The target is ribonuclease inhibitor-like isoform X1 from Ctenopharyngodon idella.

Target sequence, possibly a single domain: MRLEWCSLTGQCCEIVASVLQSSNSRLIELDMSYNNIWDSGVKLLSDGLMSPNCQLEILRLSGCKVANEGCIYLASALRSNPSHLRELELTCNLLGESGVKMFSDLLNDPNCSLNKLEYVEK

Starting nanobody binder, numbered sequentially along the chain: QVQLQESGGGLVQAGGSLRLSCAASGSISSDYYMGWYRQAPGKQREFVAISTGEDTAYAGSVKGRFTISRDNAKNTVYLQMNSLEPEDTAVYYCNVSNPGDEYWGQGTQVTVSA

The two are predicted to dock like this:
């Protein structure tokens, strides 16, 4: 599902999270890049990612105004539900050093499916 | 309401420099991010740079050549563009946003001739 540059707000993340939580969810790839998601929107998306019904494998949040708190929410969600998300793109955001470290730790966790993380431009 | 006025665009030869300015009318709280985007003819708008006042981020295509800065006393964001290339030709838009609000400027044309 491609939603980049759609003028979506953080409030729309609640609707997206409900789609991920649905028992009929078949969503594998979601691109919400270049929408004003902010850390509060990432918190709502993380609720969806924690659902046992979530089958999402690829999440792109480039240029979503995500900062350190958003990284904490995402990392926590991936620890709680480590089985499906394999790729995470966070380029063009404002991640802190601690946020980056939390994702690097997940990449090294054999119980976590995450094996591709993009956060540095190029 | 916040209104944005860009300035500093123009025609420049490749290898040259320009400095864009964007002044925001009204009060901007410390939680606003200020940034620059651009749109070339026939292309989608793309991210260039963003600043929170303390932290910055750049698109890979401009990193090392462009520098974003802010003057919070003047509610103004700048984009210093060095080593300009013809591929940098675009309308440049100022953006000011927080979780509840977003404002765009009307754009300033930058044209880089070979």
């Amino acid at each position: 599902m491609r939603l980049e540059w759609c003028s979506l707000t953080g409030q729309c993340c609640e609707i997206v999270a409900s789609v991920l939580q649905s028992s009929n969810s078949r969503l594998i790839e979601l691109d919400m890049s270049y929408n004003n998601i902010w850390d509060s929107g990432v918190k709502l998306l993380s609720d969806g990612l924690m659902s046992p019904n979530c089958q999402l494998e690829i999440l792109r949040l480039s240029g979503c105004k995500v900062a350190n708190e958003g990284c904490i929410y995402l990392a926590s969600a991936l620890r709680s539900n480590p089985s499906h998300l394999r790729e995470l793109e966070l380029t063009c955001n404002l991640l802190g050093e601690s946020g980056v470290k939390m994702f690097s730790d997940l990449l090294n966790d054999p119980n976590c499916s995450l094996n591709k993380l993009e956060y540095v431009e190029k | 309401q916040v209104q944005l006025q860009e300035s500093g665009g123009g025609l420049v030869q490749a290898g040259g420099s320009l400095r864009l300015s964007c002044a925001a009318s009204g009060s901007i709280s410390s939680d606003y991010y200020m940034g620059w985007y651009r749109q070339a003819p026939g292309k989608q708008r793309e991210f260039v740079a963003i600043s929170t006042g303390e932290d910055t981020a750049y698109a890979g295509s401009v990193k090392g050549r462009f520098t974003i800065s802010r003057d919070n006393a003047k509610n103004t964001v700048y984009l210093q563009m060095n080593s300009l290339e013809p591929e940098d030709t675009a309308v440049y838009y100022c953006n000011v946003s927080n979780p509840g609000d977003e404002y765009w400027g009307q754009g300033t044309q930058v044209t880089v001739s070979a």

All structures and binding outcomes here are computed predictions, and none comes from an assay.

Problem: The I50K design and the starting nanobody, our reference, are predicted to bind about equally. True or false?

Solution: False; predicted binding is far worse. The binder's Ile50, in CDR2, rests against target Lys65 and Leu94, and with lysine no reliable binding pose emerges. A positive charge is probably unwelcome beside another lysine and a hydrophobic leucine. Ile50 stays.

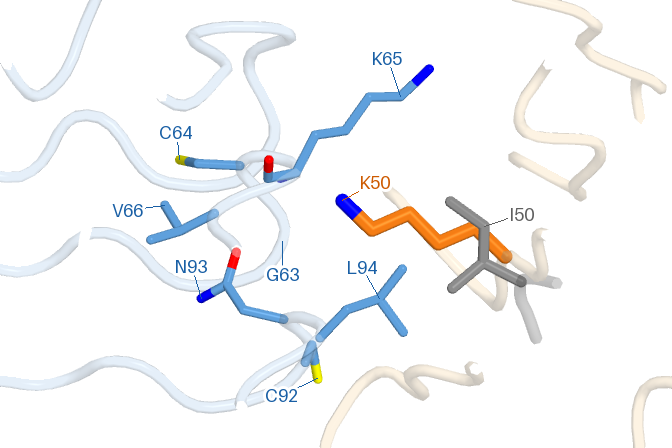
I50K near target Lys65 and Leu94, with the old side chain gray, the new one orange and target residues blue. The close-ups each come from a single predicted structure, whose polar contacts are dashed; the text counts only contacts that most of the models share.

Problem: Does predicted binding go down after E102T?

Solution: Yes, sharply. In CDR3, the binder's Glu102 hydrogen-bonds to target Asn36 and forms a salt bridge with target Lys65. Threonine is shorter and uncharged, which may explain why this design cannot be placed on the target with confidence. The reference stands.

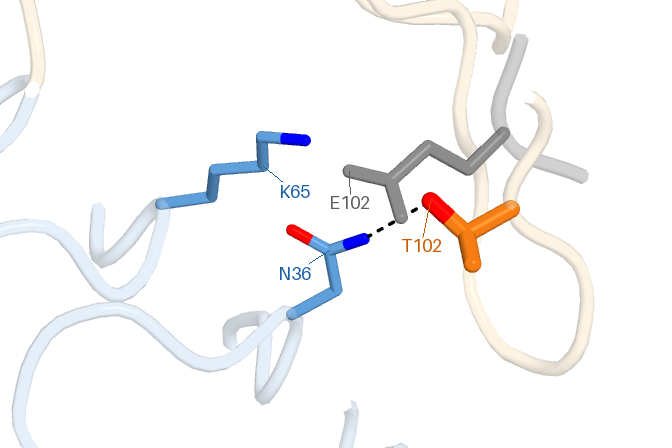
E102T beside target Asn36 and Lys65.

Problem: Is the nanobody expected to bind better with I50L/Y58M?

Solution: No, about the same. In the binder's CDR2, Leu50 keeps the contact with target Lys65 but loses target Leu94, while position 58 only grazes target Glu121 as either tyrosine or methionine. Keeping position 50 hydrophobic seems tolerable, but neither change is carried forward.

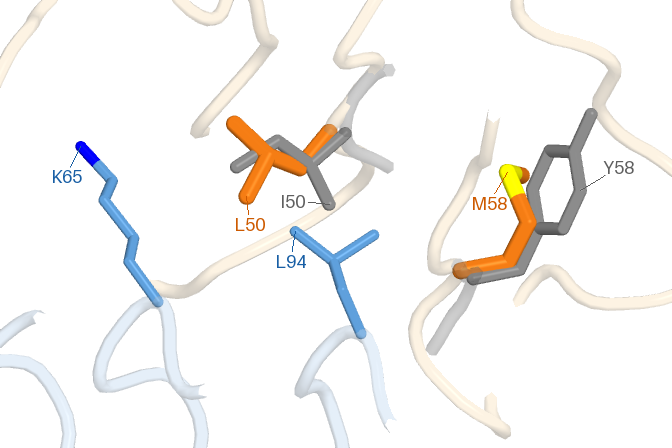
I50L/Y58M with target Lys65 and Leu94.

Problem: How would you rate the predicted effect of A59S/P99W on binding?

Solution: Most likely very harmful. The binder's Ala59, in CDR2, hardly reaches target Glu121, whereas its Pro99, in CDR3, lies against target Trp38. The new design has no dependable pose and is dropped. Bulky tryptophan may disrupt the proline's fit, although the two changes are not separated here.

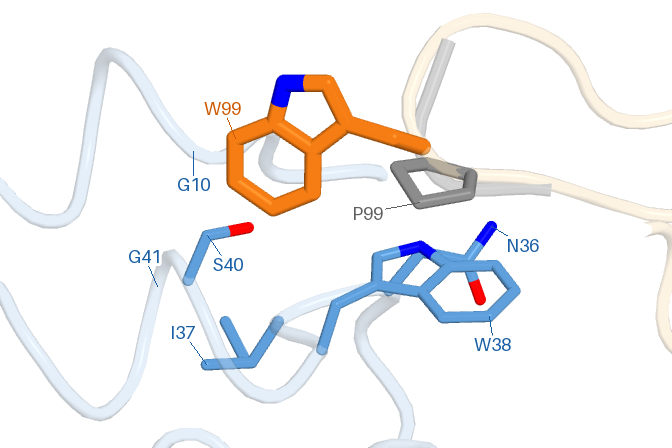
P99W near target Asn36, Trp38 and Ser40.

Problem: N95E/E102D leaves predicted binding about level with the reference. True or false?

Solution: False; it improves, and this design becomes the reference. In CDR3, the binder's Asn95 offers target Lys65 a hydrogen bond, while Glu95 makes a salt bridge to it and also hydrogen-bonds to target Asn36. The shorter Asp102 keeps its bond to Asn36 but gives up Lys65. The salt bridge thus moves along the binder, perhaps to a better position.

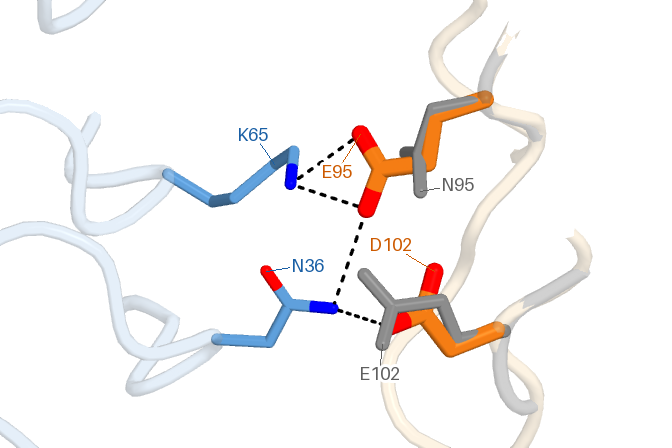
N95E/E102D with target Asn36 and Lys65.

Problem: After N98D, does modelled binding fall?

Solution: No, it rises, and the change joins the reference. The binder's Asn98, in CDR3, only brushes target Trp38, but Asp98 makes backbone hydrogen bonds with target Asn36 and Trp38. Binder Asp101 gains a backbone hydrogen bond with Asn36, and framework Trp104 meets target Trp5. Binder Glu95 and Asp102 lose their hydrogen bonds to Asn36, though Asp102 now rests against it. The benefit may come from the whole loop settling differently.

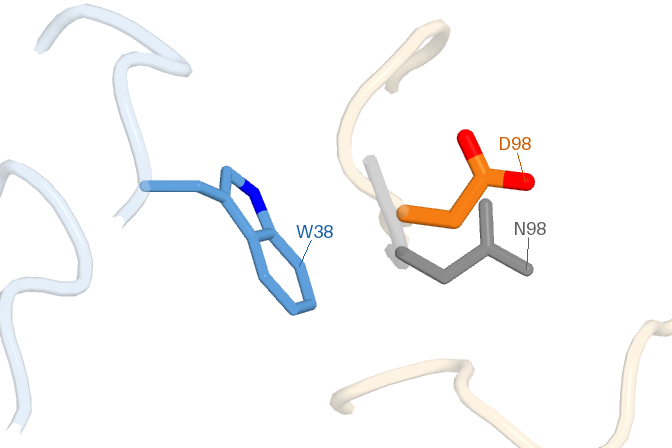
N98D beside target Trp38.

Problem: Does I50L/D98E improve predicted binding?

Solution: No, it makes it worse, so the reference is kept. Binder Leu50 touches target Lys65 and Leu94 just as isoleucine does. Glu98, one carbon longer than aspartate, loses the backbone bonds with target Asn36 and Trp38, and binder Ser97 switches its hydrogen bonding from Lys65 to those two residues. These shifts make D98E the likelier cause, without proving it.

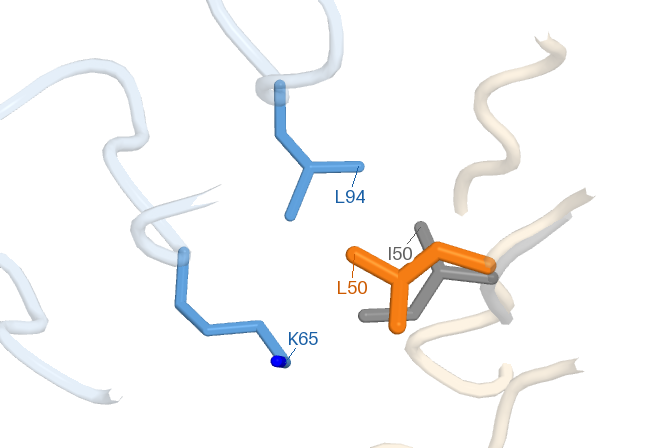
I50L with target Lys65 and Leu94.

Problem: Rate S97D for its expected effect on binding.

Solution: Strongly harmful, most likely. The binder's Ser97, in CDR3, hydrogen-bonds to target Lys65. Aspartate might seem a natural partner for lysine, yet no convincing complex is found. It may fit poorly or crowd negative charge into a loop already acidic at positions 95, 98, 101 and 102. Ser97 stays.

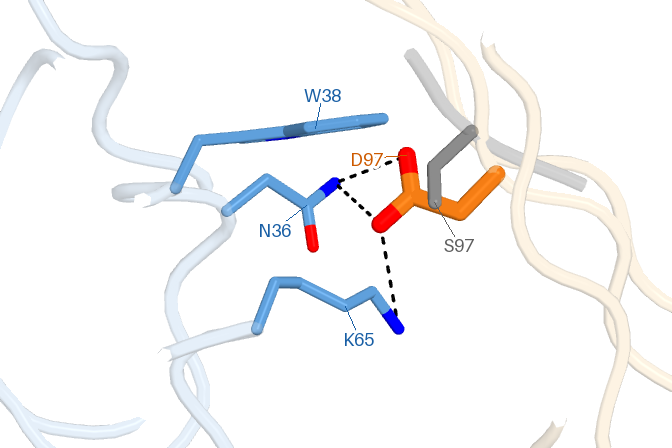
S97D among target Asn36, Trp38 and Lys65.

Problem: The P99S design and the reference have similar predicted binding. True or false?

Solution: False; the design is predicted to bind far worse and is set aside. The binder's Pro99 lies against target Trp38, and serine leaves the pose uncertain. Proline both restricts the backbone and offers a nonpolar ring to an aromatic neighbour, so losing either property could matter.

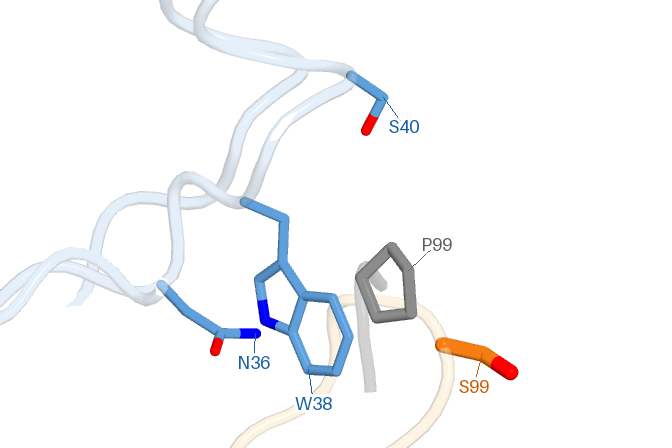
P99S overlaid on the reference pose, near target Asn36, Trp38 and Ser40.

Problem: Is binding predicted to drop with S97M?

Solution: Yes, steeply, and the change is discarded. Methionine lacks the hydroxyl that lets binder Ser97 bond to target Lys65, and no trustworthy pose results. Since both an acidic and a hydrophobic replacement fare badly, this position probably needs something small and polar.

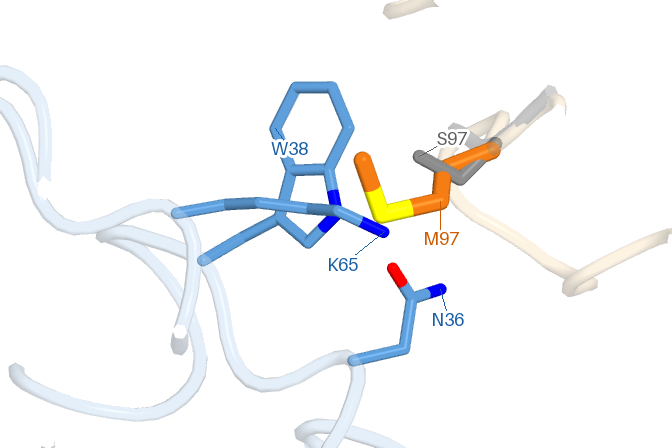
S97M overlaid on the reference pose, with target Asn36, Trp38 and Lys65.

Problem: Would you expect better modelled binding with E95N?

Solution: No, it is far worse. Restoring the binder's original asparagine reduces the salt bridge with target Lys65 to a hydrogen bond. Binder Asp102 regains its bond to target Asn36, but binder Asp98 and Asp101 lose their backbone bonds to the target. Glu95 appears to anchor the surrounding loop as well as pair with the lysine, and it is retained.

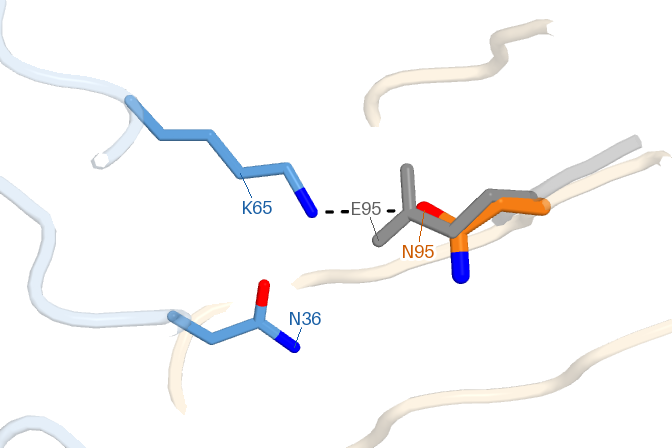
E95N beside target Asn36 and Lys65.

Problem: How does A57L rate as a change to predicted binding?

Solution: Beneficial, most likely, and it enters the reference. In CDR2, the binder's Ala57 now has only glancing contact with target Asn93 and Leu94. Leucine extends far enough to sit against target Cys92, Asn93 and Glu121, plausibly filling space that alanine leaves empty.

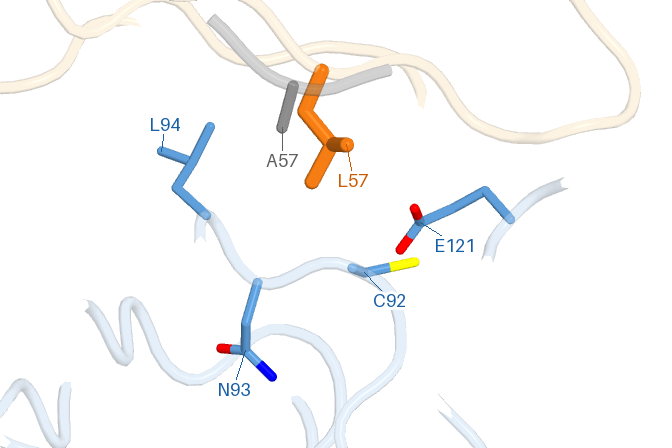
A57L with target Cys92, Asn93, Leu94 and Glu121.

Problem: L57R makes little difference to predicted binding. True or false?

Solution: False; it gets worse. Binder Arg57 contacts target Leu94 and hydrogen-bonds to the backbone of target Leu95, but gives up leucine's contacts with target Cys92, Asn93 and Glu121. The new bond apparently does not repay the lost packing, so Leu57 stays.

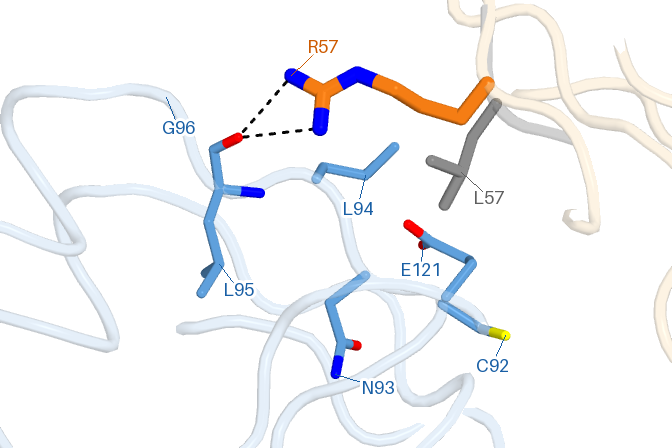
L57R near target Cys92, Asn93, Leu94, Leu95 and Glu121.

Problem: Does computed binding decline after P99L?

Solution: Yes, greatly. Replacing the binder's proline beside target Trp38 again leaves no credible pose, even though leucine is nonpolar. Hydrophobicity alone therefore seems insufficient, which points to the ring's shape or its hold on the backbone. The reference is unchanged.

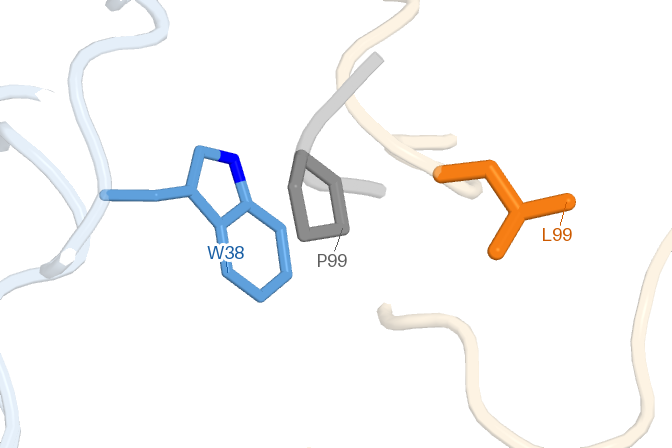
P99L overlaid on the reference pose, beside target Trp38.

Problem: Is the binder predicted to hold the target better with D101N?

Solution: Yes, and this design becomes the reference. Binder position 101, in CDR3, keeps its backbone hydrogen bond with target Asn36. Elsewhere, target Leu94 gains contact with binder Asp55 and Leu57 and loses it with binder Tyr33. Removing a charge may ease repulsion in the acidic loop, but the local contacts do not explain the gain.

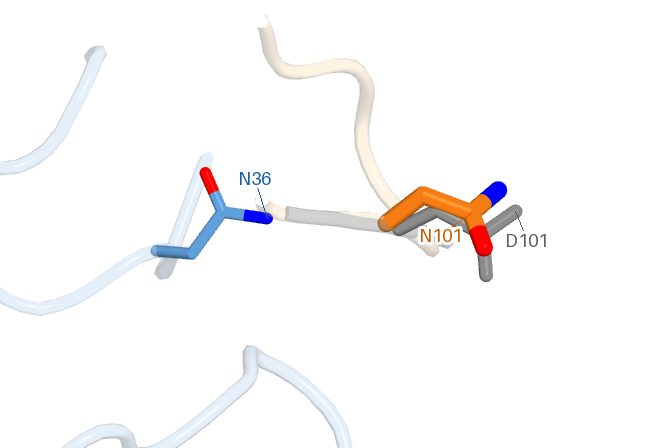
D101N beside target Asn36.

Problem: Rate the effect of L57V/P99S on modelled binding.

Solution: Most likely very harmful, and neither change is kept. In the reference, binder Leu57 touches target Cys92, Asn93, Leu94 and Glu121, and binder Pro99 meets target Trp38. The new design cannot be positioned reliably. P99S alone already causes a large predicted loss in an earlier design, so the shorter valine's effect remains unknown.

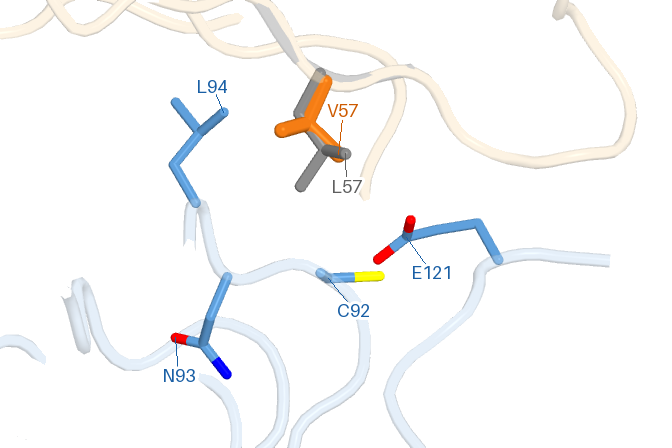
L57V overlaid on the reference pose, with target Cys92, Asn93, Leu94 and Glu121.

The best design overall carries A57L/N95E/N98D/D101N/E102D. It is predicted to bind far better than the starting nanobody, through a confidently modelled interface.

Final sequence: QVQLQESGGGLVQAGGSLRLSCAASGSISSDYYMGWYRQAPGKQREFVAISTGEDTLYAGSVKGRFTISRDNAKNTVYLQMNSLEPEDTAVYYCEVSDPGNDYWGQGTQVTVSA

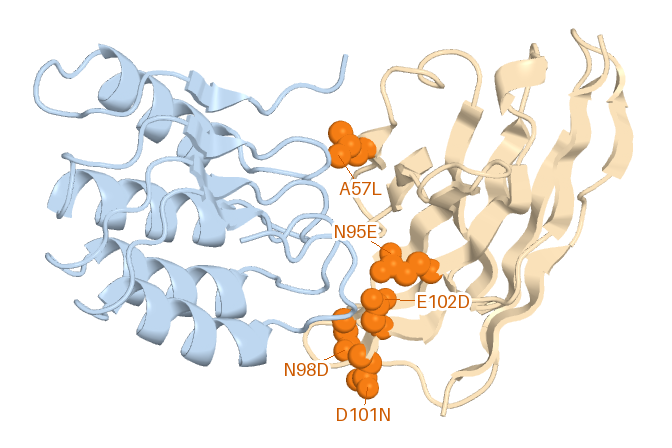
The final complex, with the target pale blue, the binder pale orange and side chains that differ from the start as orange spheres.

The predictions favor a binder whose CDR3 fits around the target's loop residues Asn36, Trp38 and Lys65. On the binder, that means glutamate at 95 for the salt bridge, a small hydroxyl side chain at 97 and proline at 99. Aspartate at 98 and neutral asparagine at 101 suit the backbone hydrogen bonding, with Asp102 resting against target Asn36.

In CDR2, they favor hydrophobic side chains: isoleucine or perhaps leucine at 50 against target Lys65, and leucine at 57 against target Cys92, Asn93, Leu94 and Glu121. Binder Tyr33 meets target Trp38 and Lys65, binder Phe47 meets target Tyr34 and Cys92, and framework Tyr37, Gln44, Arg45 and Trp104 gather around target Trp5, though no design tests these positions. The predictions argue against a positive charge at binder position 50 or 57, losing the salt bridge to target Lys65, enlarging binder Ser97, replacing Pro99 and, less certainly, lengthening Asp98.